The target is a PepSY domain-containing protein from the Rhizobium/Agrobacterium group, possibly one domain of a longer chain. The binder is a nanobody, a single antibody domain that makes contact mainly through three loops, CDR1, CDR2 and CDR3. The structures here are computed, and so is every verdict on binding, which rests on how a structure prediction model rates the interface; nothing has been measured.

Target sequence: MVRPQVLDGVKSGRYRSLREVLANVNMPEGSRLIDVDLRHMTGGDFYLLTIKDVSGRFRTLKVDARTGKPP
Starting nanobody sequence: QVQLQESGGGLVQAGGSLKLSCTASGLTYDLLIMGWFRQIARKKREFVASIILVNDSTNYLDSVKGRFIISRDDAKNTLYLQMNSLKPEDTAVYYCAAKKLRYRGSPIYEFDYWGQGTQVTVSS

In silico complex, binder last:
Amino acid sequence: MVRPQVLDGVKSGRYRSLREVLANVNMPEGSRLIDVDLRHMTGGDFYLLTIKDVSGRFRTLKVDARTGKPP
Amino acid sequence: QVQLQESGGGLVQAGGSLKLSCTASGLTYDLLIMGWFRQIARKKREFVASIILVNDSTNYLDSVKGRFIISRDDAKNTLYLQMNSLKPEDTAVYYCAAKKLRYRGSPIYEFDYWGQGTQVTVSS
């Protein structure tokens, strides 16, 4: 069971796919992706990537869902 | 809309191995994360392992790293937890859980769907 991370906005082309976003995001070395949310916020719609860094601390990376770039 | 059913629990001696399975059915096409939690008697349910379905990124509870391996078989819609080098303190009810991508966000490890649980008992 592989679920593509496809929302209506991704299928319609309004949002960059999660796979594309993850391929281009600058993850700190050794960090691991733990969670992803898509949120409407001031300034647009964003993927919120929760990562766990090498020290075990959680951090959130914010990527504009329409552009695939950091805000 | 998603049903999860665990199997594979049982009684095993310390040092032994056990493999849990979780079959997902229903509307599974938008699942983002699957994982395993456990509840030790008289304690809060705790995270054990998870896998991000888009890229297979895994995360483990520190005390099970190197002993437990999460994996999946997409053809069977099944998630697995291989548990090796089992210790009595691993005795718990193990739950399969799944999360969908949410538009508004959610707290980390807040999962949408849960199985009924399967008992794992590790004797000394």

Residues are numbered sequentially along each chain, not by an antibody scheme.

In the starting model, the nanobody lies along the target's strand segment from Arg32 to His40. CDR3 runs beside it: the backbones of binder residues Arg102 and Arg104 hydrogen-bond with the backbone of the target's Leu38, Leu101 rests against the target's Leu7, Val36 and Asp37, and Lys99 forms salt bridges with the target's Asp35 and Asp37. In CDR2, Ile52 covers the target's Leu33 and Ile34, while Val54 reaches Leu18 and Arg19. In CDR1, Leu32 and Ile33 meet the target's Val36 and Asp35. This design is the first current lead.

## Trial 1: Ile52Val and Pro107Gly

This pair of mutations, one in CDR2 and one in CDR3, comes out ahead in the prediction and becomes the current lead. Val52 still covers the target's Leu33 and Ile34, as the isoleucine did. Residue 107 makes only light contact with the target's Asp35 before and after. Nearby, the binder's Ser57 gains contact with Leu33, while Val54 loses Leu18. These small shifts don't clearly explain the gain, and the two mutations can't be separated.

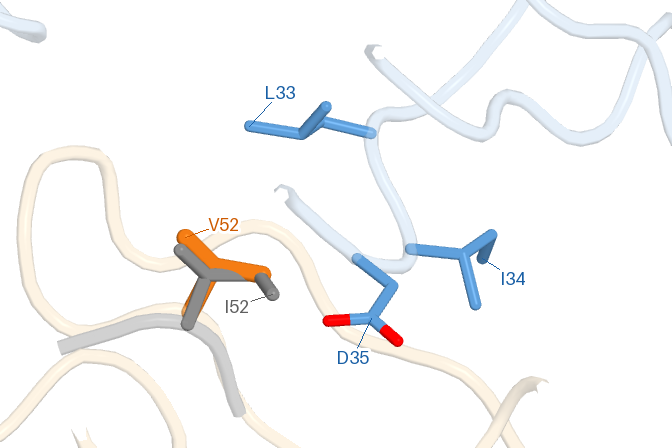
Close-up of Ile52Val with the target's Leu33, Ile34 and Asp35; the old side chain is gray, the new one orange and the target's residues blue. In every panel, a dashed line is a polar contact in that particular model; the text follows the consensus of the predictions, so the two can differ.

## Trial 2: Arg102Tyr and Arg104Ile

With both CDR3 mutations in place, predicted affinity decreases, so the current lead stays. Arg102 had paired backbone to backbone with the target's Leu38. Tyr102 loses that hydrogen bond and lies against the target's Arg3 instead. Ile104, like the arginine before it, only grazes Leu38, and now His40 too. The lost backbone pairing is a likely part of the cost.

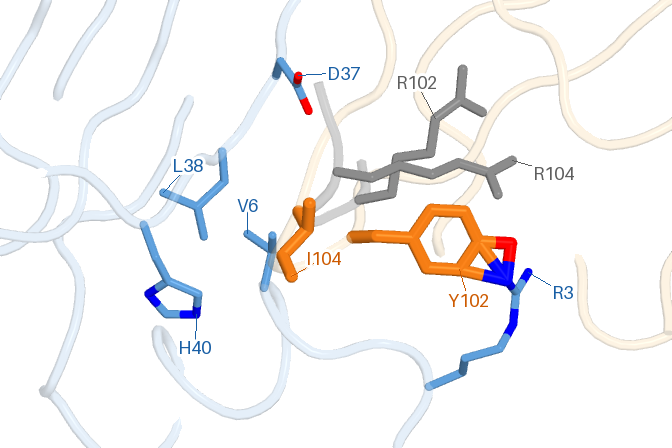
Close-up of Arg102Tyr and Arg104Ile with the target's Arg3, Val6, Asp37, Leu38 and His40.

## Trial 3: Lys99Arg and Ile108Val

Both mutations are in CDR3, and together they come out behind in the prediction; the current lead is kept. Arg99 holds the salt bridges to the target's Asp35 and Asp37 and even adds a side-chain hydrogen bond to the backbone of Val36. Val108 keeps the target's Thr50 but loses Phe58. The shorter side chain may leave that aromatic ring less covered, though the pair doesn't show which mutation matters.

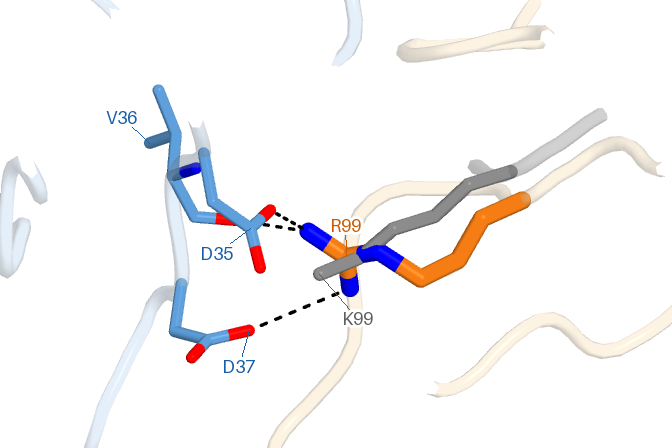
Close-up of Lys99Arg with the target's Asp35, Val36 and Asp37.

## Trial 4: Arg104Gly

This single CDR3 mutation increases predicted affinity, and the design carrying it is the new current lead. In the previous lead, Arg104 touched the target's Leu38 only lightly. Gly104 forms a backbone-to-backbone hydrogen bond with it. Having no side chain, glycine may let the two chains come closer here.

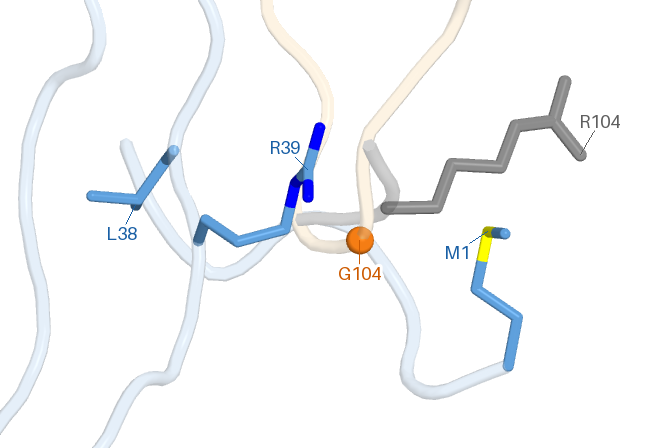
Close-up of Arg104Gly with the target's Met1, Leu38 and Arg39.

## Trial 5: Tyr103Asp

Alone at its CDR3 position, this mutation leaves predicted affinity about level, and the current lead remains. Tyr103 touches the target's Val2, Leu38, His40 and Asp45, with a hydrogen bond to Asp45. Asp103 keeps only His40, but hydrogen-bonds to it. A broad aromatic contact seems to be traded for a smaller polar one at little net cost.

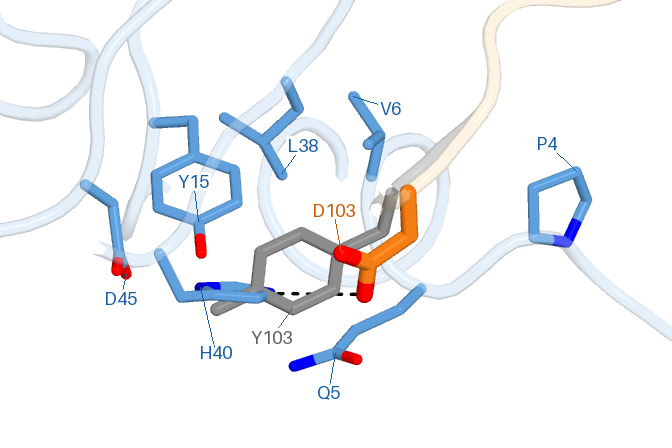
Close-up of Tyr103Asp with the target's Pro4, Gln5, Val6, Tyr15, Leu38, His40 and Asp45.

## Trial 6: Lys100Arg and Tyr103Val

Here predicted affinity goes up, and both CDR3 mutations are carried forward in a new current lead. Residue 100 has no lasting contact with the target as either lysine or arginine. Val103 gives up the tyrosine's contacts with the target's Val2, Leu38 and Asp45, along with the hydrogen bond to Asp45, but keeps His40 and adds Gln5. The binder's Gln1 also comes to rest on the target's Met1. On balance the contacts don't account for the gain.

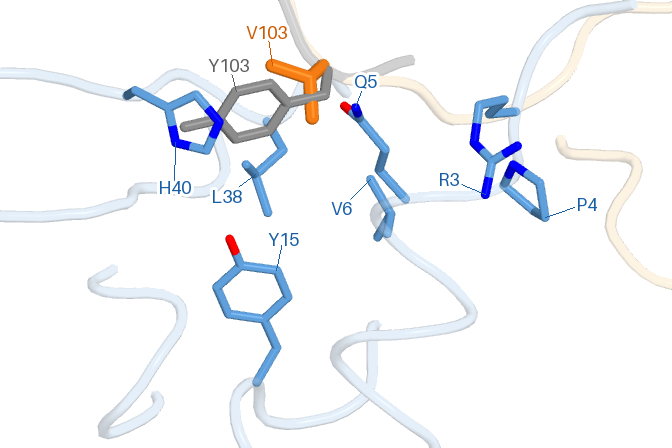
Close-up of Tyr103Val with the target's Arg3, Pro4, Gln5, Val6, Tyr15, Leu38 and His40.

## Trial 7: Leu32Arg and Ile33Lys

Putting two positive charges into CDR1 comes out far behind in the prediction, so the current lead stands. On paper the new contacts look rich. Arg32 forms a salt bridge with the target's Asp37 and a side-chain hydrogen bond to the backbone of Val36; Lys33 does the same with Asp35 and the backbone of Ile34. Meanwhile, the binder's Tyr29 and Asp30 lose the target's Leu7, and Gln1 loses Met1. One plausible reason is that charged side chains pay a price for shedding water, which the new bonds may not repay.

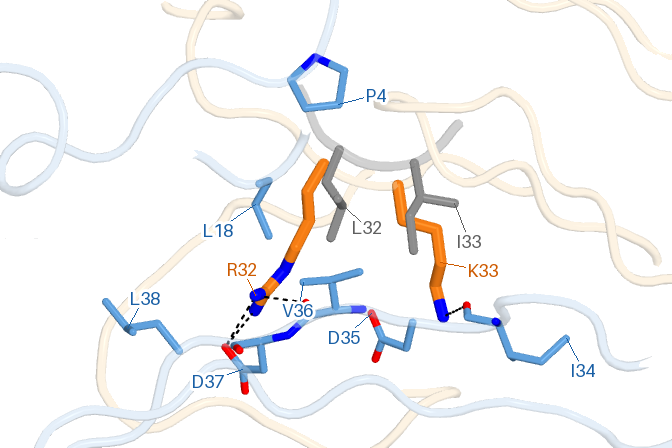
Close-up of Leu32Arg and Ile33Lys with the target's Pro4, Leu18, Ile34, Asp35, Val36, Asp37 and Leu38.

## Trial 8: Asp56Gly and Gly105Pro

One mutation is in CDR2 and the other in CDR3; together they come out ahead in the prediction and form the new current lead. Residue 56 has no lasting contact with the target either way. Gly105 only skimmed the target's Asp37 and Arg39, whereas Pro105 rests against Arg39, perhaps because it is larger. Next to it, Ser106 gains a backbone hydrogen bond to Asp37. Against this, the binder's Val54 loses Leu22 and Val103 loses His40. The credit can't be divided.

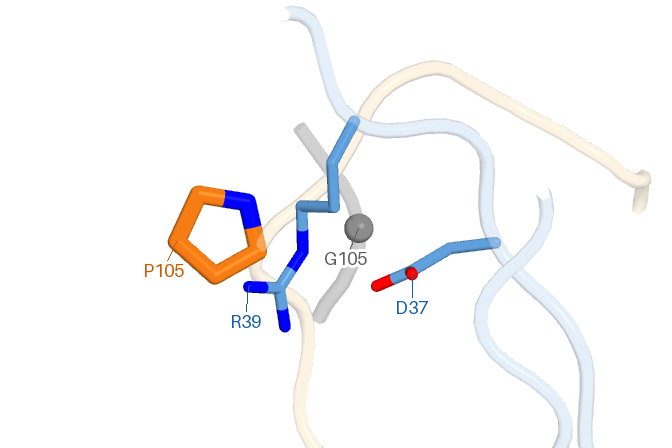
Close-up of Gly105Pro with the target's Asp37 and Arg39.

## Trial 9: Asn55Asp and Gly104Arg

Predicted affinity decreases sharply with this CDR2 and CDR3 pair, and the current lead is unchanged. Asp55 stays as loosely placed near the target's Leu22 and Leu33 as the asparagine was. Arg104 loses the backbone pairing with Leu38 that Gly104 had made. Elsewhere, the binder's Ser57 loses its side-chain hydrogen bond to the backbone of Leu33, and Ile108 loses Asp35. The missing hydrogen bonds probably contribute, but the share of each mutation is unknown.

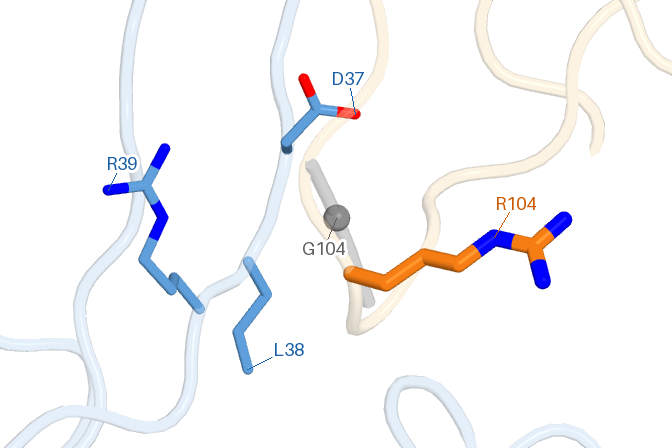
Close-up of Gly104Arg with the target's Asp37, Leu38 and Arg39.

## Trial 10: Gly104Arg and Ser106Gly

These CDR3 mutations come out far behind in the prediction, leaving the current lead in place. This time Arg104 keeps its backbone pairing with the target's Leu38, so loss of that bond can't be the explanation. Gly106 gives up the serine's backbone hydrogen bond to Asp37 and makes only slight contact there, which may be part of the cost. The binder's Lys99 gains a salt bridge with Asp37, yet the prediction still falls.

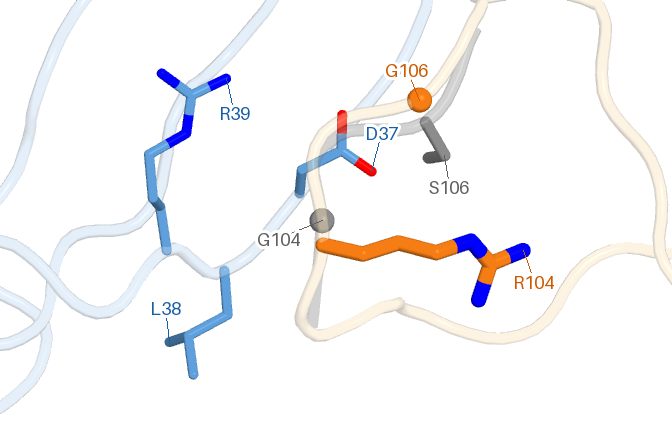
Close-up of Gly104Arg and Ser106Gly with the target's Asp37, Leu38 and Arg39.

## Trial 11: Tyr29Ser, Ile33Ala and Ile108Pro

Two CDR1 mutations and one in CDR3 together raise predicted affinity, and this design becomes the current lead. Ser29 has little left of the tyrosine's contact with the target's Leu7, and Ala33 loses Asp35. Pro108 keeps Asp35 and Phe58 but drops Thr50. Around them, the binder's Leu32 gains Asp35, Val52 gains Ile34 and Val54 gains Leu18, while Leu101 loses Asp37 and Pro105 loses Arg39. The smaller CDR1 side chains may let neighbors settle closer, but no single mutation can be credited.

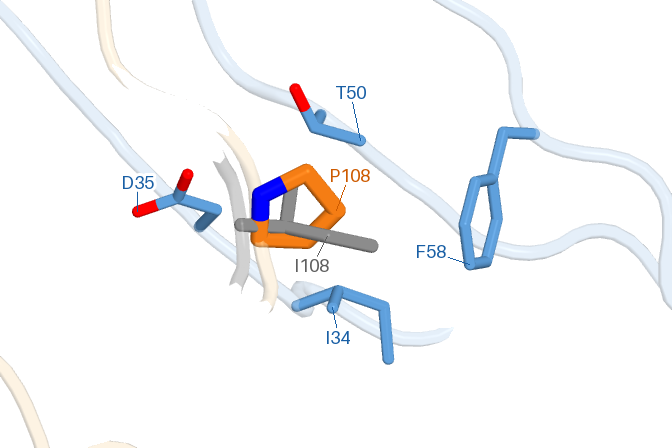
Close-up of Ile108Pro with the target's Ile34, Asp35, Thr50 and Phe58.

## Trial 12: Leu101Val and Arg102Val

This neighboring CDR3 pair sends predicted affinity down steeply, and the current lead holds. Leu101 sits among the target's Val6, Leu18 and Val36, and Arg102 pairs backbone to backbone with Leu38. For the variant, the model finds no placement it trusts, so its contacts can't be described. Valine is smaller than leucine and may fill the space among those target side chains less well.

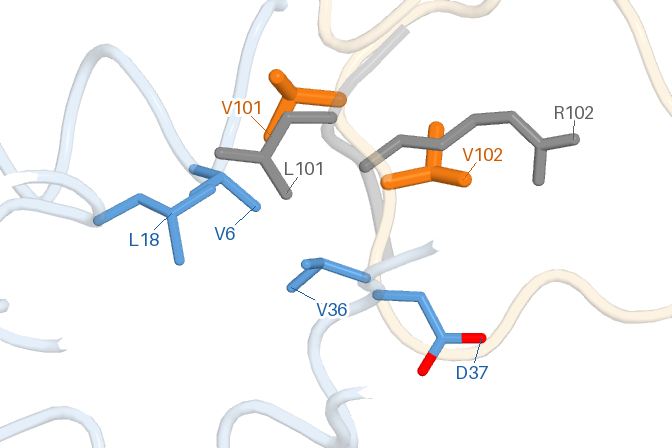
Close-up of Leu101Val and Arg102Val, laid onto the earlier design's pose, with the target's Val6, Leu18, Val36 and Asp37.

## Trial 13: Asp30Trp, Ser106Lys and Pro108Asn

The triple mutant, altered in CDR1 and CDR3, is predicted to bind far more weakly than the current lead, which stays. In the lead, Asp30 touches the target's Pro4 and Leu7, the backbone of Ser106 hydrogen-bonds to Asp37, and Pro108 meets Asp35 and Phe58. The variant's placement is too uncertain to read. Tryptophan is much bulkier than aspartate and may not fit at position 30, but any of the three could be responsible.

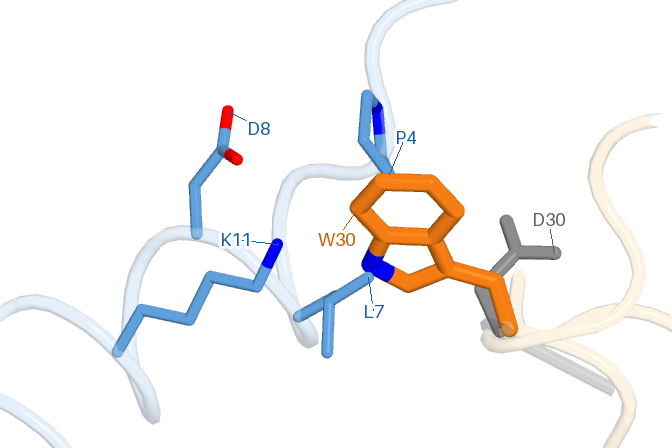
Close-up of Asp30Trp, laid onto the earlier design's pose, with the target's Pro4, Leu7, Asp8 and Lys11.

## Trial 14: Leu101Val and Ser106Gly

Both in CDR3, these mutations come out behind in the prediction, and the current lead is retained. Here the model does give a readable placement. Val101 keeps the target's Val6 and Val36 and touches Asp37, but no longer Leu18, as might be expected of a shorter side chain. Gly106 loses the backbone hydrogen bond to Asp37. The binder's Arg100 also loses its side-chain hydrogen bond to the backbone of Arg3, and Pro108 loses Phe58.

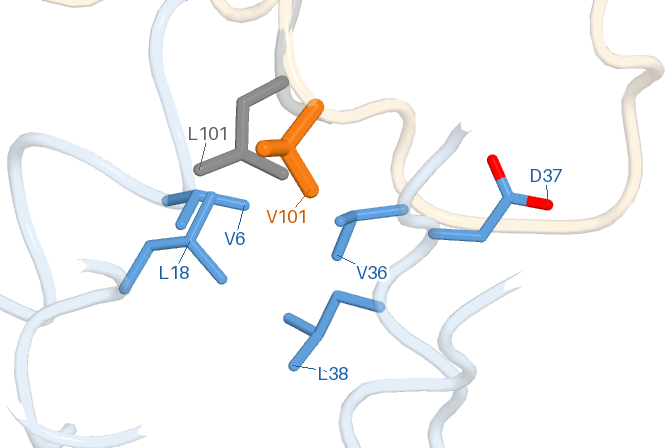
Close-up of Leu101Val with the target's Val6, Leu18, Val36, Asp37 and Leu38.

## Trial 15: Leu32Thr, Asn55Pro and Gly107Arg

With one mutation in each CDR, the variant falls far behind in the prediction; the current lead carries on. Leu32 covers the target's Asp35 and Val36, Asn55 touches Leu22, and Gly107 brushes Asp35. No dependable placement emerges for the variant. Threonine is smaller and more polar than leucine, so it may suit Val36 less, though the other two mutations may matter as much.

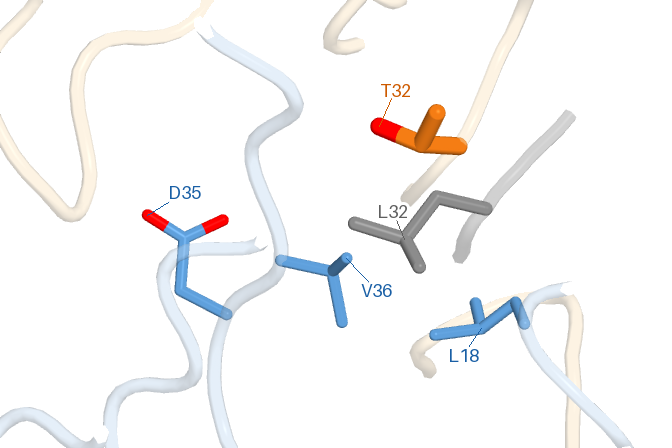
Close-up of Leu32Thr with the target's Leu18, Asp35 and Val36.

## Trial 16: Arg100Lys and Pro108Asp

Predicted affinity drops by a large margin with these two CDR3 mutations, and the current lead stays put. The side chain of Arg100 hydrogen-bonds to the backbone of the target's Arg3, and Pro108 lies against Asp35 and Phe58. The variant has no reliable placement. An aspartate at 108 would bring negative charge near the target's Asp35, a likely source of repulsion.

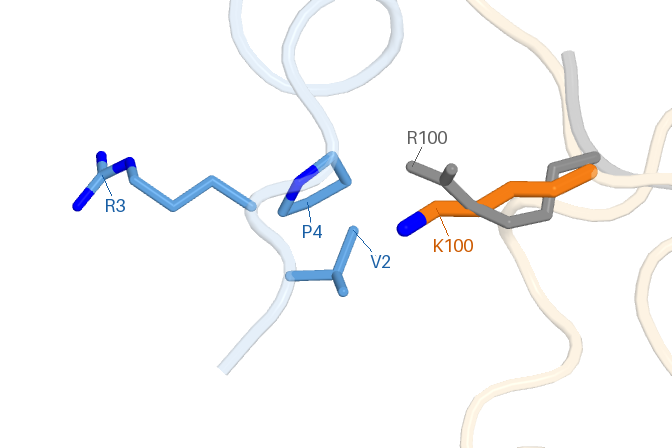
Close-up of Arg100Lys, laid onto the earlier design's pose, with the target's Val2, Arg3 and Pro4.

## Trial 17: Ser29Gly, Arg102Tyr and Ser106Thr

This CDR1 and CDR3 triple also comes out far behind in the prediction, and the current lead is not replaced. Ser29 has only slight contact with the target's Leu7. Arg102 pairs backbone to backbone with Leu38, and the backbone of Ser106 hydrogen-bonds to Asp37. The model can't place the variant with confidence, so the contacts don't show which mutation does the harm.

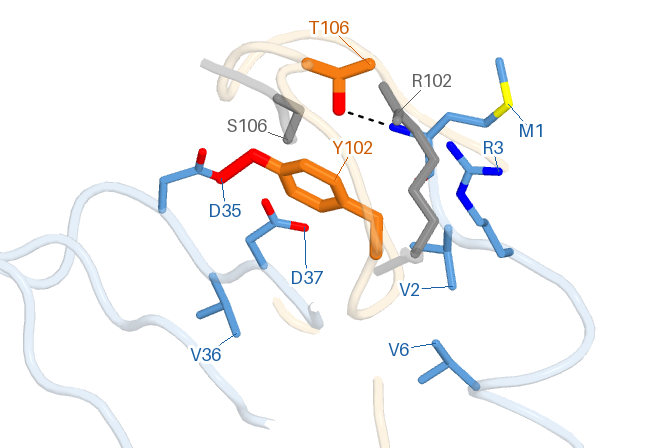
Close-up of Arg102Tyr and Ser106Thr with the target's Met1, Val2, Arg3, Val6, Asp35, Val36 and Asp37.

## The final design

The overall best is the design from trial 11, predicted to bind far better than the starting nanobody. It carries Tyr29Ser, Ile33Ala, Ile52Val, Asp56Gly, Lys100Arg, Tyr103Val, Arg104Gly, Gly105Pro, Pro107Gly and Ile108Pro.

Final nanobody sequence: QVQLQESGGGLVQAGGSLKLSCTASGLTSDLLAMGWFRQIARKKREFVASIVLVNGSTNYLDSVKGRFIISRDDAKNTLYLQMNSLKPEDTAVYYCAAKRLRVGPSGPYEFDYWGQGTQVTVSS

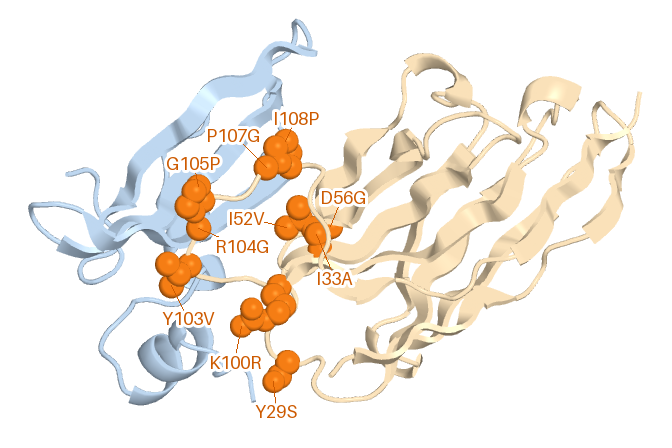
The whole final complex, with the target in pale blue, the binder in pale orange and the side chains that differ from the start as orange spheres.

## What this target wants from a binder

The predictions favor a CDR3 that runs along the target's strand, with backbone hydrogen bonds from positions 102 and 104 to Leu38 and from 106 to Asp37. Glycine at 104 has the clearest support, since it gains when tested alone; arginine there falls far behind twice, though each time with a partner mutation. Every replacement tried at 102 or 106 also comes out behind, always in company, so keeping Arg102 and Ser106 is the cautious choice.

Greasy side chains suit the target's nonpolar patches: leucine at 101 for Val6, Leu18 and Val36, leucine at 32 for Val36, and valine at 52 for Leu33 and Ile34. Shortening Leu101, or making position 32 charged or polar, appears only in variants that come out behind. At 99, lysine answers the negative charge of Asp35; arginine keeps that salt bridge but brings no predicted gain in its one paired trial.

Position 108 seems to want a compact, nonpolar residue against Asp35 and Phe58. Proline is in the final design, while variants with valine, asparagine or aspartate fall behind. Position 103 is more forgiving, as tyrosine and aspartate come out about level and valine is in the final design.

What to avoid, on these predictions, is adding charge to CDR1 at 32 and 33 merely because acidic target residues are near, and trading away backbone hydrogen bonds for larger side chains. Most of these lessons come from combined mutations, so single changes would be the best way to test them.